# Editing a minibinder against a DUF2513 protein

The target is a DUF2513 domain-containing protein from Bacillota.

Target sequence: MKLNFDRVRFLLLDIEENIPLNHFKEFNSQESEDDVYTLKKLIEAGFINATVSNFMDGNTTIYVKELTYNGHEFLNNIRNPKAVEHTKNVLKEIGSASLQIMSQVASEFMMKQLGL

Starting binder: QIIDVREFGKELATEILEKLKDSESENAKKLKKLAKKILKAVDEGDPEDVFELAFEAMNEIAKVAEKEEEEQ

Predicted complex (target, then binder):
């Protein structure tokens, strides 16, 4: 399975907007294998705070609490539509779907935009 | 689905205590002890503890279920 940048951005926005303090949102592989895969990568990258449960029937469920500090920083760098377009173009040119590359490219673009 | 951590923990702990009330197995004793800790965390208003203890209990349930499947 491959990461999709638009899906990464959507999930981070959804977590930020829709999960109140002291709540969690449940995501399961029966509803979307792609979203569960994406969330696993976001956990590995340290961008979200979540717990994973693997059930005997093959269902994987992820219980998402919040964005981490690094998750908020990454999301802020990819809010800007120009940062989104730039990052997608770079990913397409180099044939990459890596969160590390997405984060680095978006961060560098936003630093340039802000004159830093 | 958006879920309140305190409500989730309370429901899970109550279900554990009800379903295992007549069991004296070591796994049942461990789960009942976790359930009591969850209820204490709910009463003390410590949702981080509720979350952590609830998922510890869920992982323990999954281990027990996996072991029983292998023995069949």
């Amino acid at each position: 399975m491959k990461l999709n940048f638009d899906r990464v951005r959507f999930l981070l926005l959804d977590i930020e907007e829709n999960i109140p303090l002291n709540h969690f949102k449940e995501f399961n592989s029966q509803e979307s294998e792609d979203d569960v895969y994406t969330l696993k990568k976001l956990i590995e990258a340290g961008f979200i705070n979540a717990t994973v449960s693997n059930f005997m029937d093959g269902n994987t469920t992820i219980y998402v609490k919040e964005l981490t500090y690094n998750g908020h920083e990454f999301l802020n760098n990819i809010r800007n539509p120009k940062a989104v377009e730039h990052t997608k173009n770079v990913l397409k040119e180099i044939g990459s779907a890596s969160l590390q590359i997405m984060s680095q490219v978006a961060s560098e673009f936003m630093m340039k935009q802000l004159g830093l | 689905q958006i879920i309140d951590v305190r409500e989730f923990g309370k429901e899970l702990a109550t279900e554990i205590l009800e379903k295992l009330k007549d069991s004296e197995s070591e796994n049942a004793k461990k789960l009942k002890k976790l359930a009591k800790k969850i209820l204490k965390a709910v009463d003390e208003g410590d949702p981080e503890d509720v979350f952590e203890l609830a998922f510890e209990a869920m992982n323990e349930i999954a281990k027990v279920a996996e072991k029983e499947e292998e023995e069949q």

All structures and binding effects here are model predictions, and experiments might show otherwise.

## Around the target's Phe24 and Tyr63

What happens when F8N, E48K and F51M enter the starting binder, our first baseline? Binder Phe8 and Phe51 rest against target Phe24, while Phe51 also touches target Lys65, the salt-bridge partner of binder Glu48. The variant is predicted to bind far worse and has no reliable placement. Removing aromatic rings and setting a positive charge beside Lys65 could both contribute.

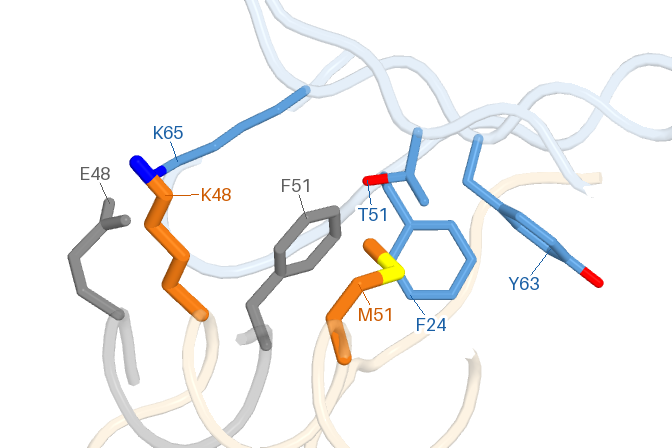
F51M and E48K near target Phe24, Thr51, Tyr63 and Lys65, with old side chains gray, new ones orange and target residues blue. Here and below, any dashes link polar atoms that lie close in one sampled model; the text follows the consensus of the predictions, so the two can differ.

How do I3E, P47V and F55L fare? Binder Ile3 lies against target Phe24 and Glu26, Pro47 against Asn22, and binder Phe55 against Thr51 and Tyr63. Predicted binding is much worse, and the model cannot settle on an arrangement. A glutamate near target Glu26 may be repelled, though this step cannot separate the edits.

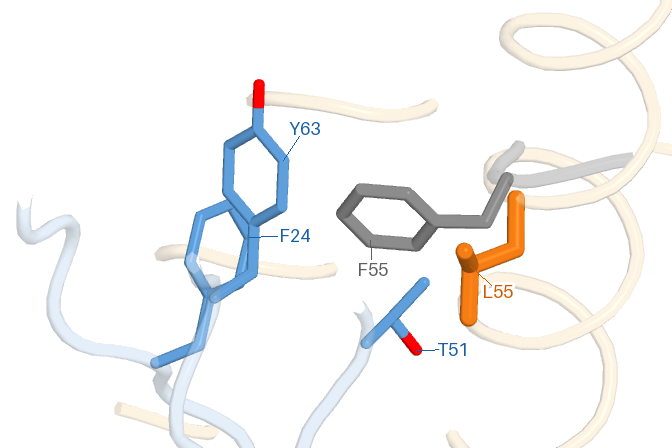
F55L, laid onto the earlier design's pose, with target Phe24, Thr51 and Tyr63.

What about V5I, F55V and A62D? Binder Val5 touches target Asn22, His23 and Phe24, binder Phe55 meets Thr51 and Tyr63, and Ala62 has no lasting partner. This design is predicted to bind better and becomes the baseline, carrying all three edits forward.

Ile5 keeps the same partners and Val55 retains Tyr63. Asp62 touches target Phe55 and Met56 and hydrogen-bonds to the Met56 backbone, while binder Asn59 gains a hydrogen bond to target Ser53. These bonds may outweigh the contacts lost by binder Met58 and Glu69, but no single edit can be credited.

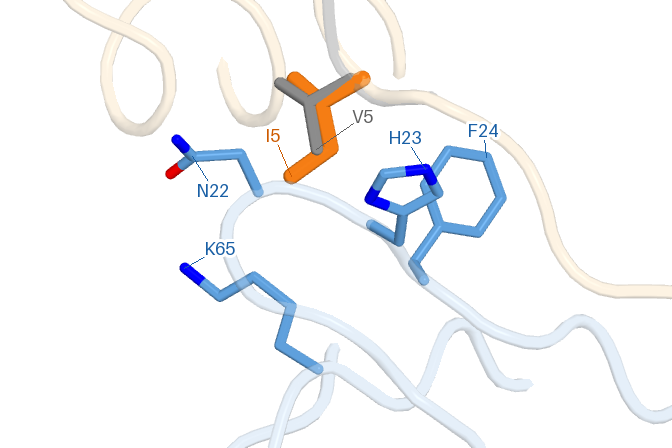
V5I beside target Asn22, His23, Phe24 and Lys65.

What follows from F51M with V55A? Binder Phe51 now spans target Phe24, Thr51, Tyr63 and Lys65, and Val55 touches Tyr63. The model predicts worse binding. Met51 keeps only Phe24, Ala55 just grazes Thr51, and the Asn59 bond to Ser53 disappears. Although binder Met58 regains Tyr63, the slimmer side chains probably leave this surface poorly covered.

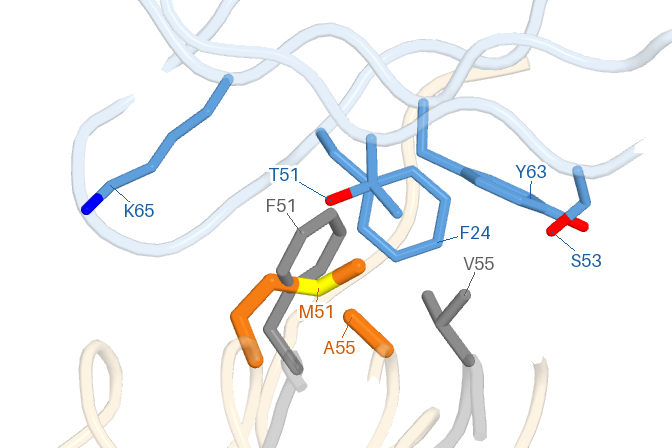
F51M and V55A with target Phe24, Thr51, Ser53, Tyr63 and Lys65.

What do Q1R and F8L do, given that binder Gln1 hydrogen-bonds backbone to backbone with target Glu26 and Phe8 touches Phe24? Predicted binding is about the same, and the baseline stands. Arg1 keeps the bond, which needs no particular side chain, and Leu8 still reaches Phe24. Leucine seems to supply enough hydrophobic surface here.

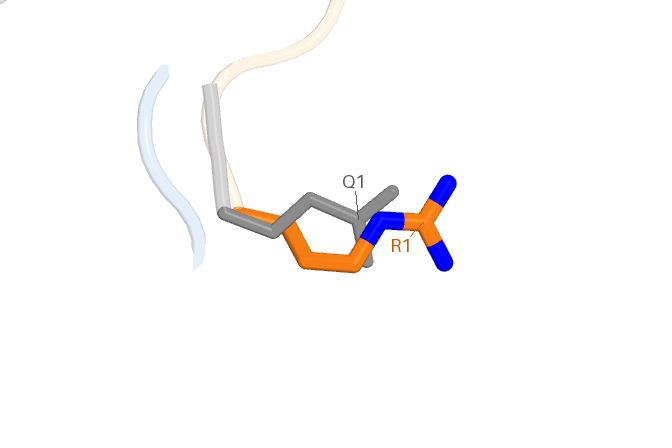
Q1R, with no target residue near enough to be drawn.

## The Met56 loop and the strand edge

How does the binder respond to D4V, P47Q and D62W? Its Asp4 touches target His23, Pro47 touches Asn22, and Asp62 bonds to the Met56 backbone. It is predicted to bind far worse. The new side chains keep the same neighbors, but Trp62 lacks the hydrogen bond. That loss is a plausible cause, since tryptophan has no oxygen to accept a bond from a backbone NH.

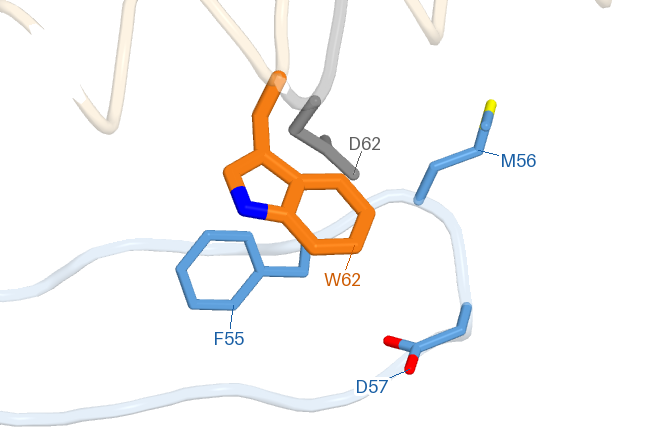
D62W beside target Phe55, Met56 and Asp57.

Where do D62F and E66F lead? Both original binder residues touch target Met56, and Asp62 also meets Phe55. Binding is predicted to be worse. Phe66 stays against Met56, while Phe62 keeps only target Phe55 and makes no backbone bond. Extra hydrophobic surface apparently does not replace that polar anchor.

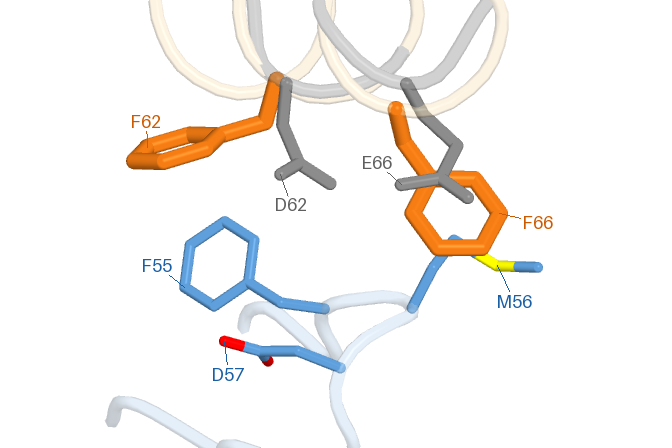
D62F and E66F with target Phe55, Met56 and Asp57.

What is the effect of I2L with F8L, where binder Ile2 sits against target His23 and Lys25, and Phe8 against Phe24? The pair is predicted to bind far worse, with no dependable docking. Because F8L was tolerated alongside Q1R, suspicion falls on I2L. Isoleucine branches close to the backbone and suits a strand better than leucine, which may matter here.

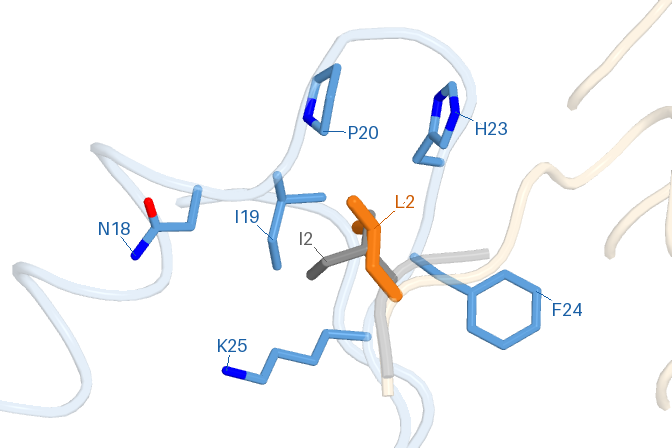
I2L among target Asn18, Pro20, His23, Phe24 and Lys25.

And I3V, D62L and E66D? Binder Ile3 touches target Phe24 and pairs with its backbone, while Asp62 and Glu66 flank Met56. The prediction is for much worse binding. Val3 and Asp66 preserve their contacts, but Leu62 loses Met56, hydrogen bond included. This may be the main cost, and new contacts from binder Ile5 to Lys65 and Val55 to Thr51 do not make up for it.

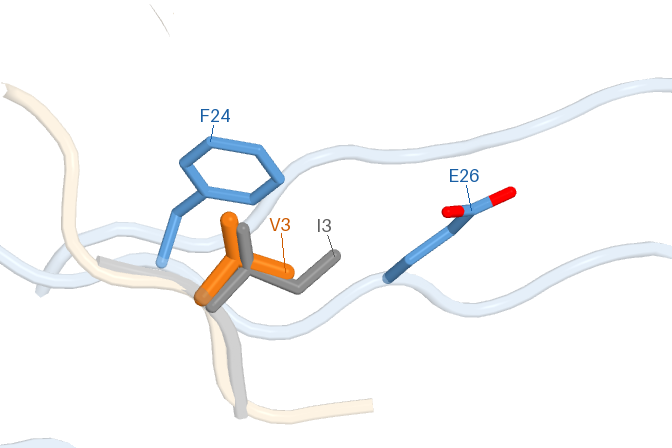
I3V next to target Phe24 and Glu26.

How does D4Y combine with D62L? Binder Asp4 rests on target His23, and Asp62 holds the Met56 loop. Far worse binding is predicted, and the binder's position becomes uncertain. Leucine cannot form the aspartate's hydrogen bond, though the bulky Tyr4 may also contribute.

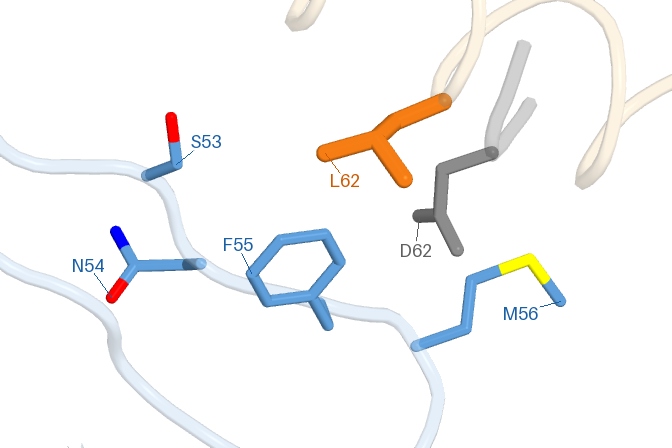
D62L with target Ser53, Asn54, Phe55 and Met56.

## Between the target's Asn22 and Tyr63

What comes of I5V, R6H and F51M? Binder Ile5 lies along target Asn22, His23 and Phe24, Arg6 has no regular partner, and Phe51 covers Phe24, Thr51, Tyr63 and Lys65. This variant is predicted to bind worse. Val5 keeps its partners and His6 finds none, while Met51 loses Thr51 and Lys65. A flexible methionine probably fills this patch less well than a broad ring.

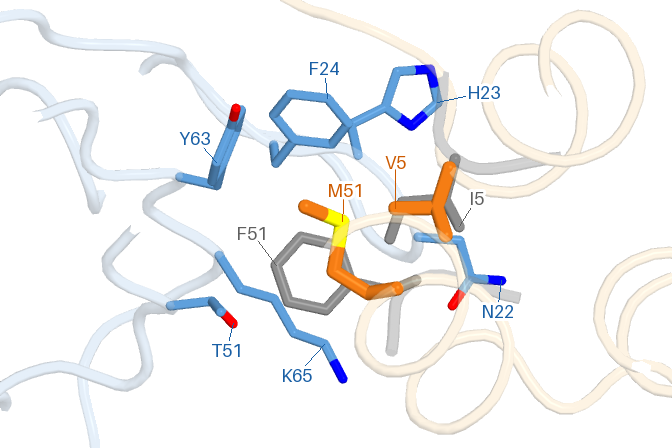
I5V and F51M with target Asn22, His23, Phe24, Thr51, Tyr63 and Lys65.

What if I2L, I3Q and V55Y are made together? Binder Ile2 touches target His23 and Lys25, Ile3 touches Phe24, and Val55 meets Tyr63. Modelled binding is far worse, and no trustworthy complex emerges. Losing both strand-favoring isoleucines may loosen the pairing with the target, but the share due to Tyr55 is unknown.

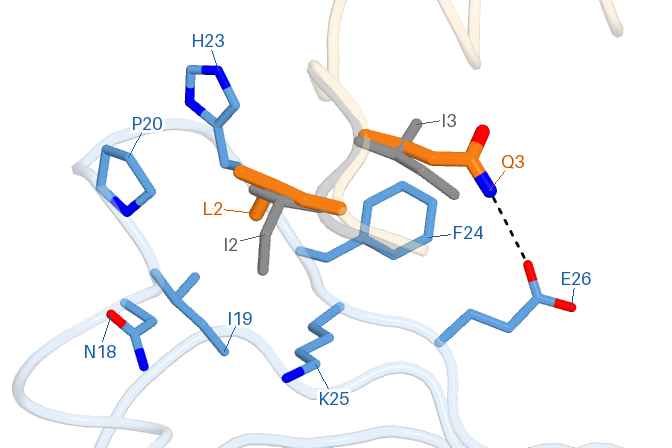
I2L and I3Q near target His23, Phe24, Lys25 and Glu26.

How do I5Y, R6L and D62E turn out? Binder Ile5 lines the target from Asn22 to Phe24, Arg6 makes no stable contact, and Asp62 bonds to Met56. The design is predicted to bind much worse. Tyr5 additionally reaches target Lys65 and Leu6 stays free, but Glu62 only brushes the loop. The Met56 and Ser53 hydrogen bonds vanish, as does binder Val55's contact with Tyr63. Aspartate's short length may matter as well as its charge.

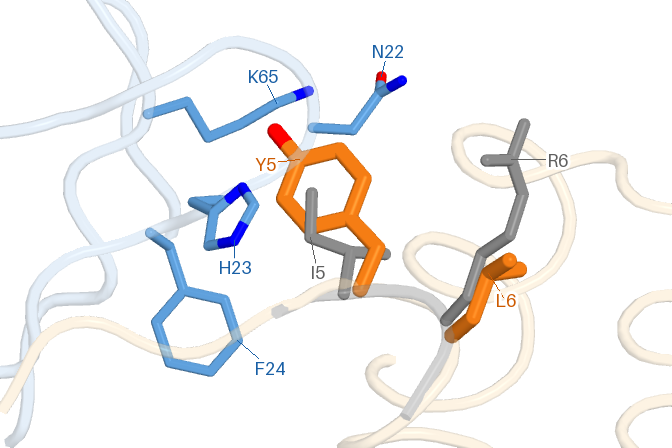
I5Y and R6L with target Asn22, His23, Phe24 and Lys65.

What do P47S, D62I and E66F bring, with binder Pro47 against target Asn22 and both acidic residues against Met56? Predicted binding comes out far worse. Ser47 gains a hydrogen bond to Asn22 and Phe66 retains Met56, but Ile62 touches target Ser53 and Phe55 without bonding to the loop. Contacts with target His23 and from binder Val55 to Tyr63 also slip, so any benefit from serine may be masked.

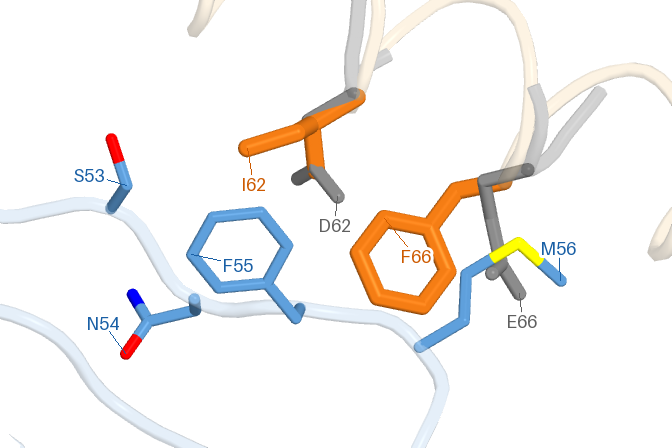
D62I and E66F, with the old binder laid onto the new pose, near target Ser53, Asn54, Phe55 and Met56.

What about I5T, F8L and F51H, at three binder positions that all touch target Phe24? The model expects far worse binding and cannot place the binder with confidence. Threonine and histidine are more polar than the residues they replace, and probably suit this hydrophobic patch poorly.

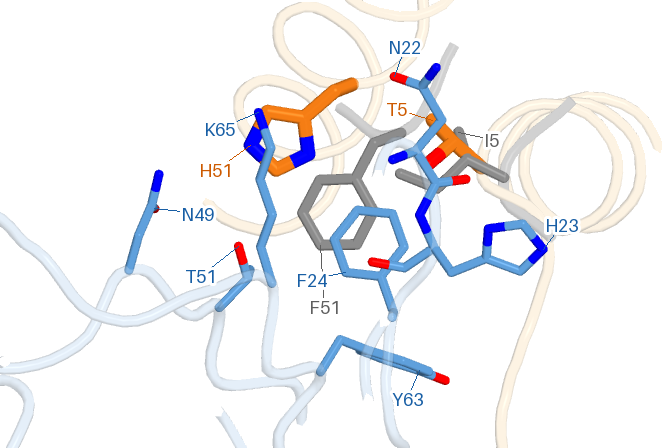
I5T and F51H with target Asn22, Phe24, Thr51, Tyr63 and Lys65.

What results from P47N and M58R? Binder Pro47 rests against target Asn22, while Met58 only skims target Phe55. This design is predicted to bind far better, and both edits pass into the new baseline.

Asn47 hydrogen-bonds to Asn22. Arg58 forms a salt bridge with target Glu26 and both lies against Tyr63 and hydrogen-bonds to it. Arginine's long chain and positive tip seem well matched to an aromatic ring near an acid, although the gain cannot be divided between the edits.

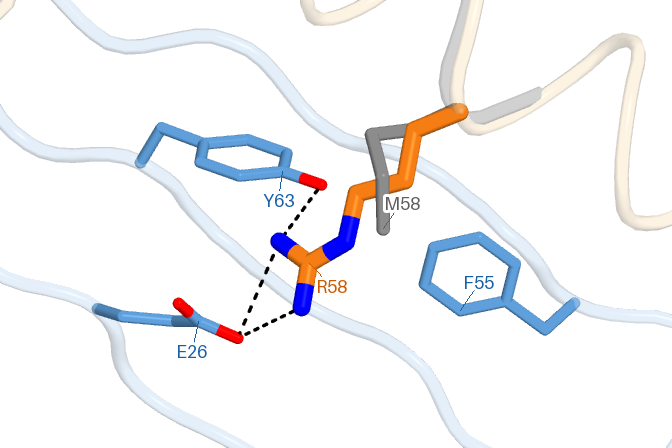
M58R with target Glu26, Phe55 and Tyr63.

How do I5P and F51L compare? Binder Ile5 bonds backbone to backbone with target Asn22, and Phe51 spans Phe24, Thr51, Tyr63 and Lys65. They are predicted to make binding much worse. Proline has no backbone NH to donate, and Pro5 keeps only its Phe24 contact. Leu51 loses Thr51 and Lys65, Asn47 leaves Asn22, and Arg58 no longer lies against Tyr63. The disruption appears to spread beyond the edited positions.

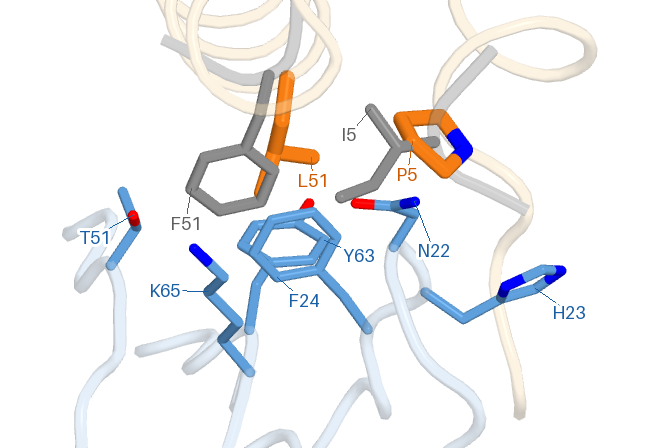
F51L and I5P with target Asn22, His23, Phe24, Thr51, Tyr63 and Lys65.

What happens with I2V and A54Y, where binder Ile2 touches target His23 and Lys25 and Ala54 has no consistent contact? The variant is predicted to bind far worse. Val2 keeps its partners and Tyr54 reaches target Phe24, but binder Phe8 loses that ring and Arg58 loses its hydrogen bond to Tyr63. Tyrosine may be crowding an already filled site, though the smaller valine could contribute.

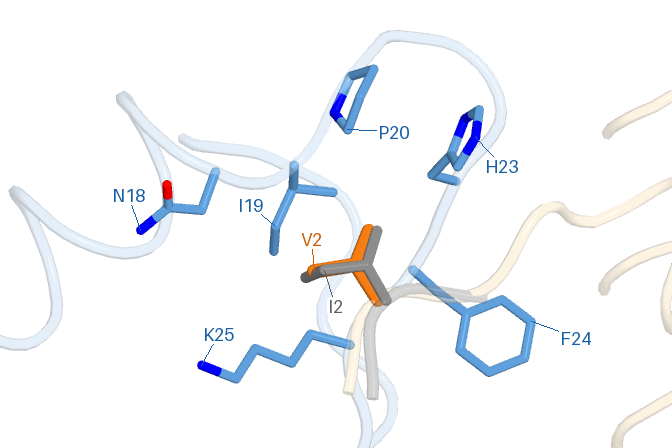
I2V among target Asn18, Pro20, His23, Phe24 and Lys25.

## What the target wants from a binder

The best design overall carries V5I, P47N, F55V, M58R and A62D. Its modelled interface is confident, and it is predicted to bind far better than the start.

Final binder: QIIDIREFGKELATEILEKLKDSESENAKKLKKLAKKILKAVDEGDNEDVFELAVEARNEIDKVAEKEEEEQ

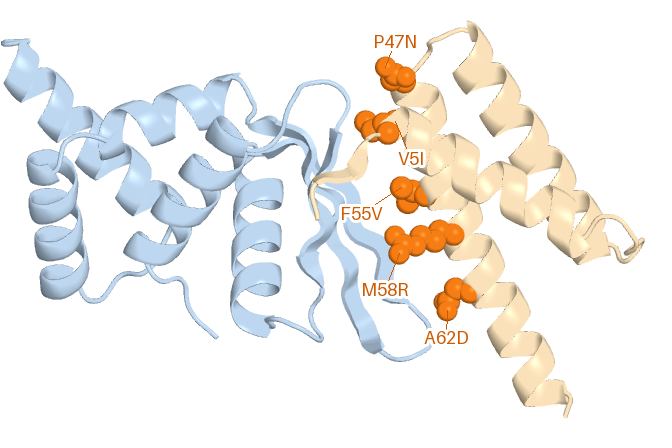
The final complex, with the target pale blue, the binder pale orange and the side chains that differ from the start as orange spheres.

The predictions favor a short binder strand with isoleucines at positions 2 and 3, and backbone bonds from positions 3 and 5 to target Phe24 and Asn22. They favor hydrophobic cover around target Phe24 and Tyr63: Ile5, phenylalanine or leucine at 8, a broad Phe51 and a compact Val55.

Around that core, they favor matched polar side chains on the binder: Asn47 for target Asn22, Glu48 for Lys65, Arg58 for Glu26 and Tyr63, Asn59 for Ser53, and a short Asp62 for the Met56 backbone.

With the caution that edits were always tested in groups, the predictions argue against replacing binder Ile2, Phe51 or Asp62, putting proline at 5, adding bulk at 54, or bringing polar side chains against target Phe24.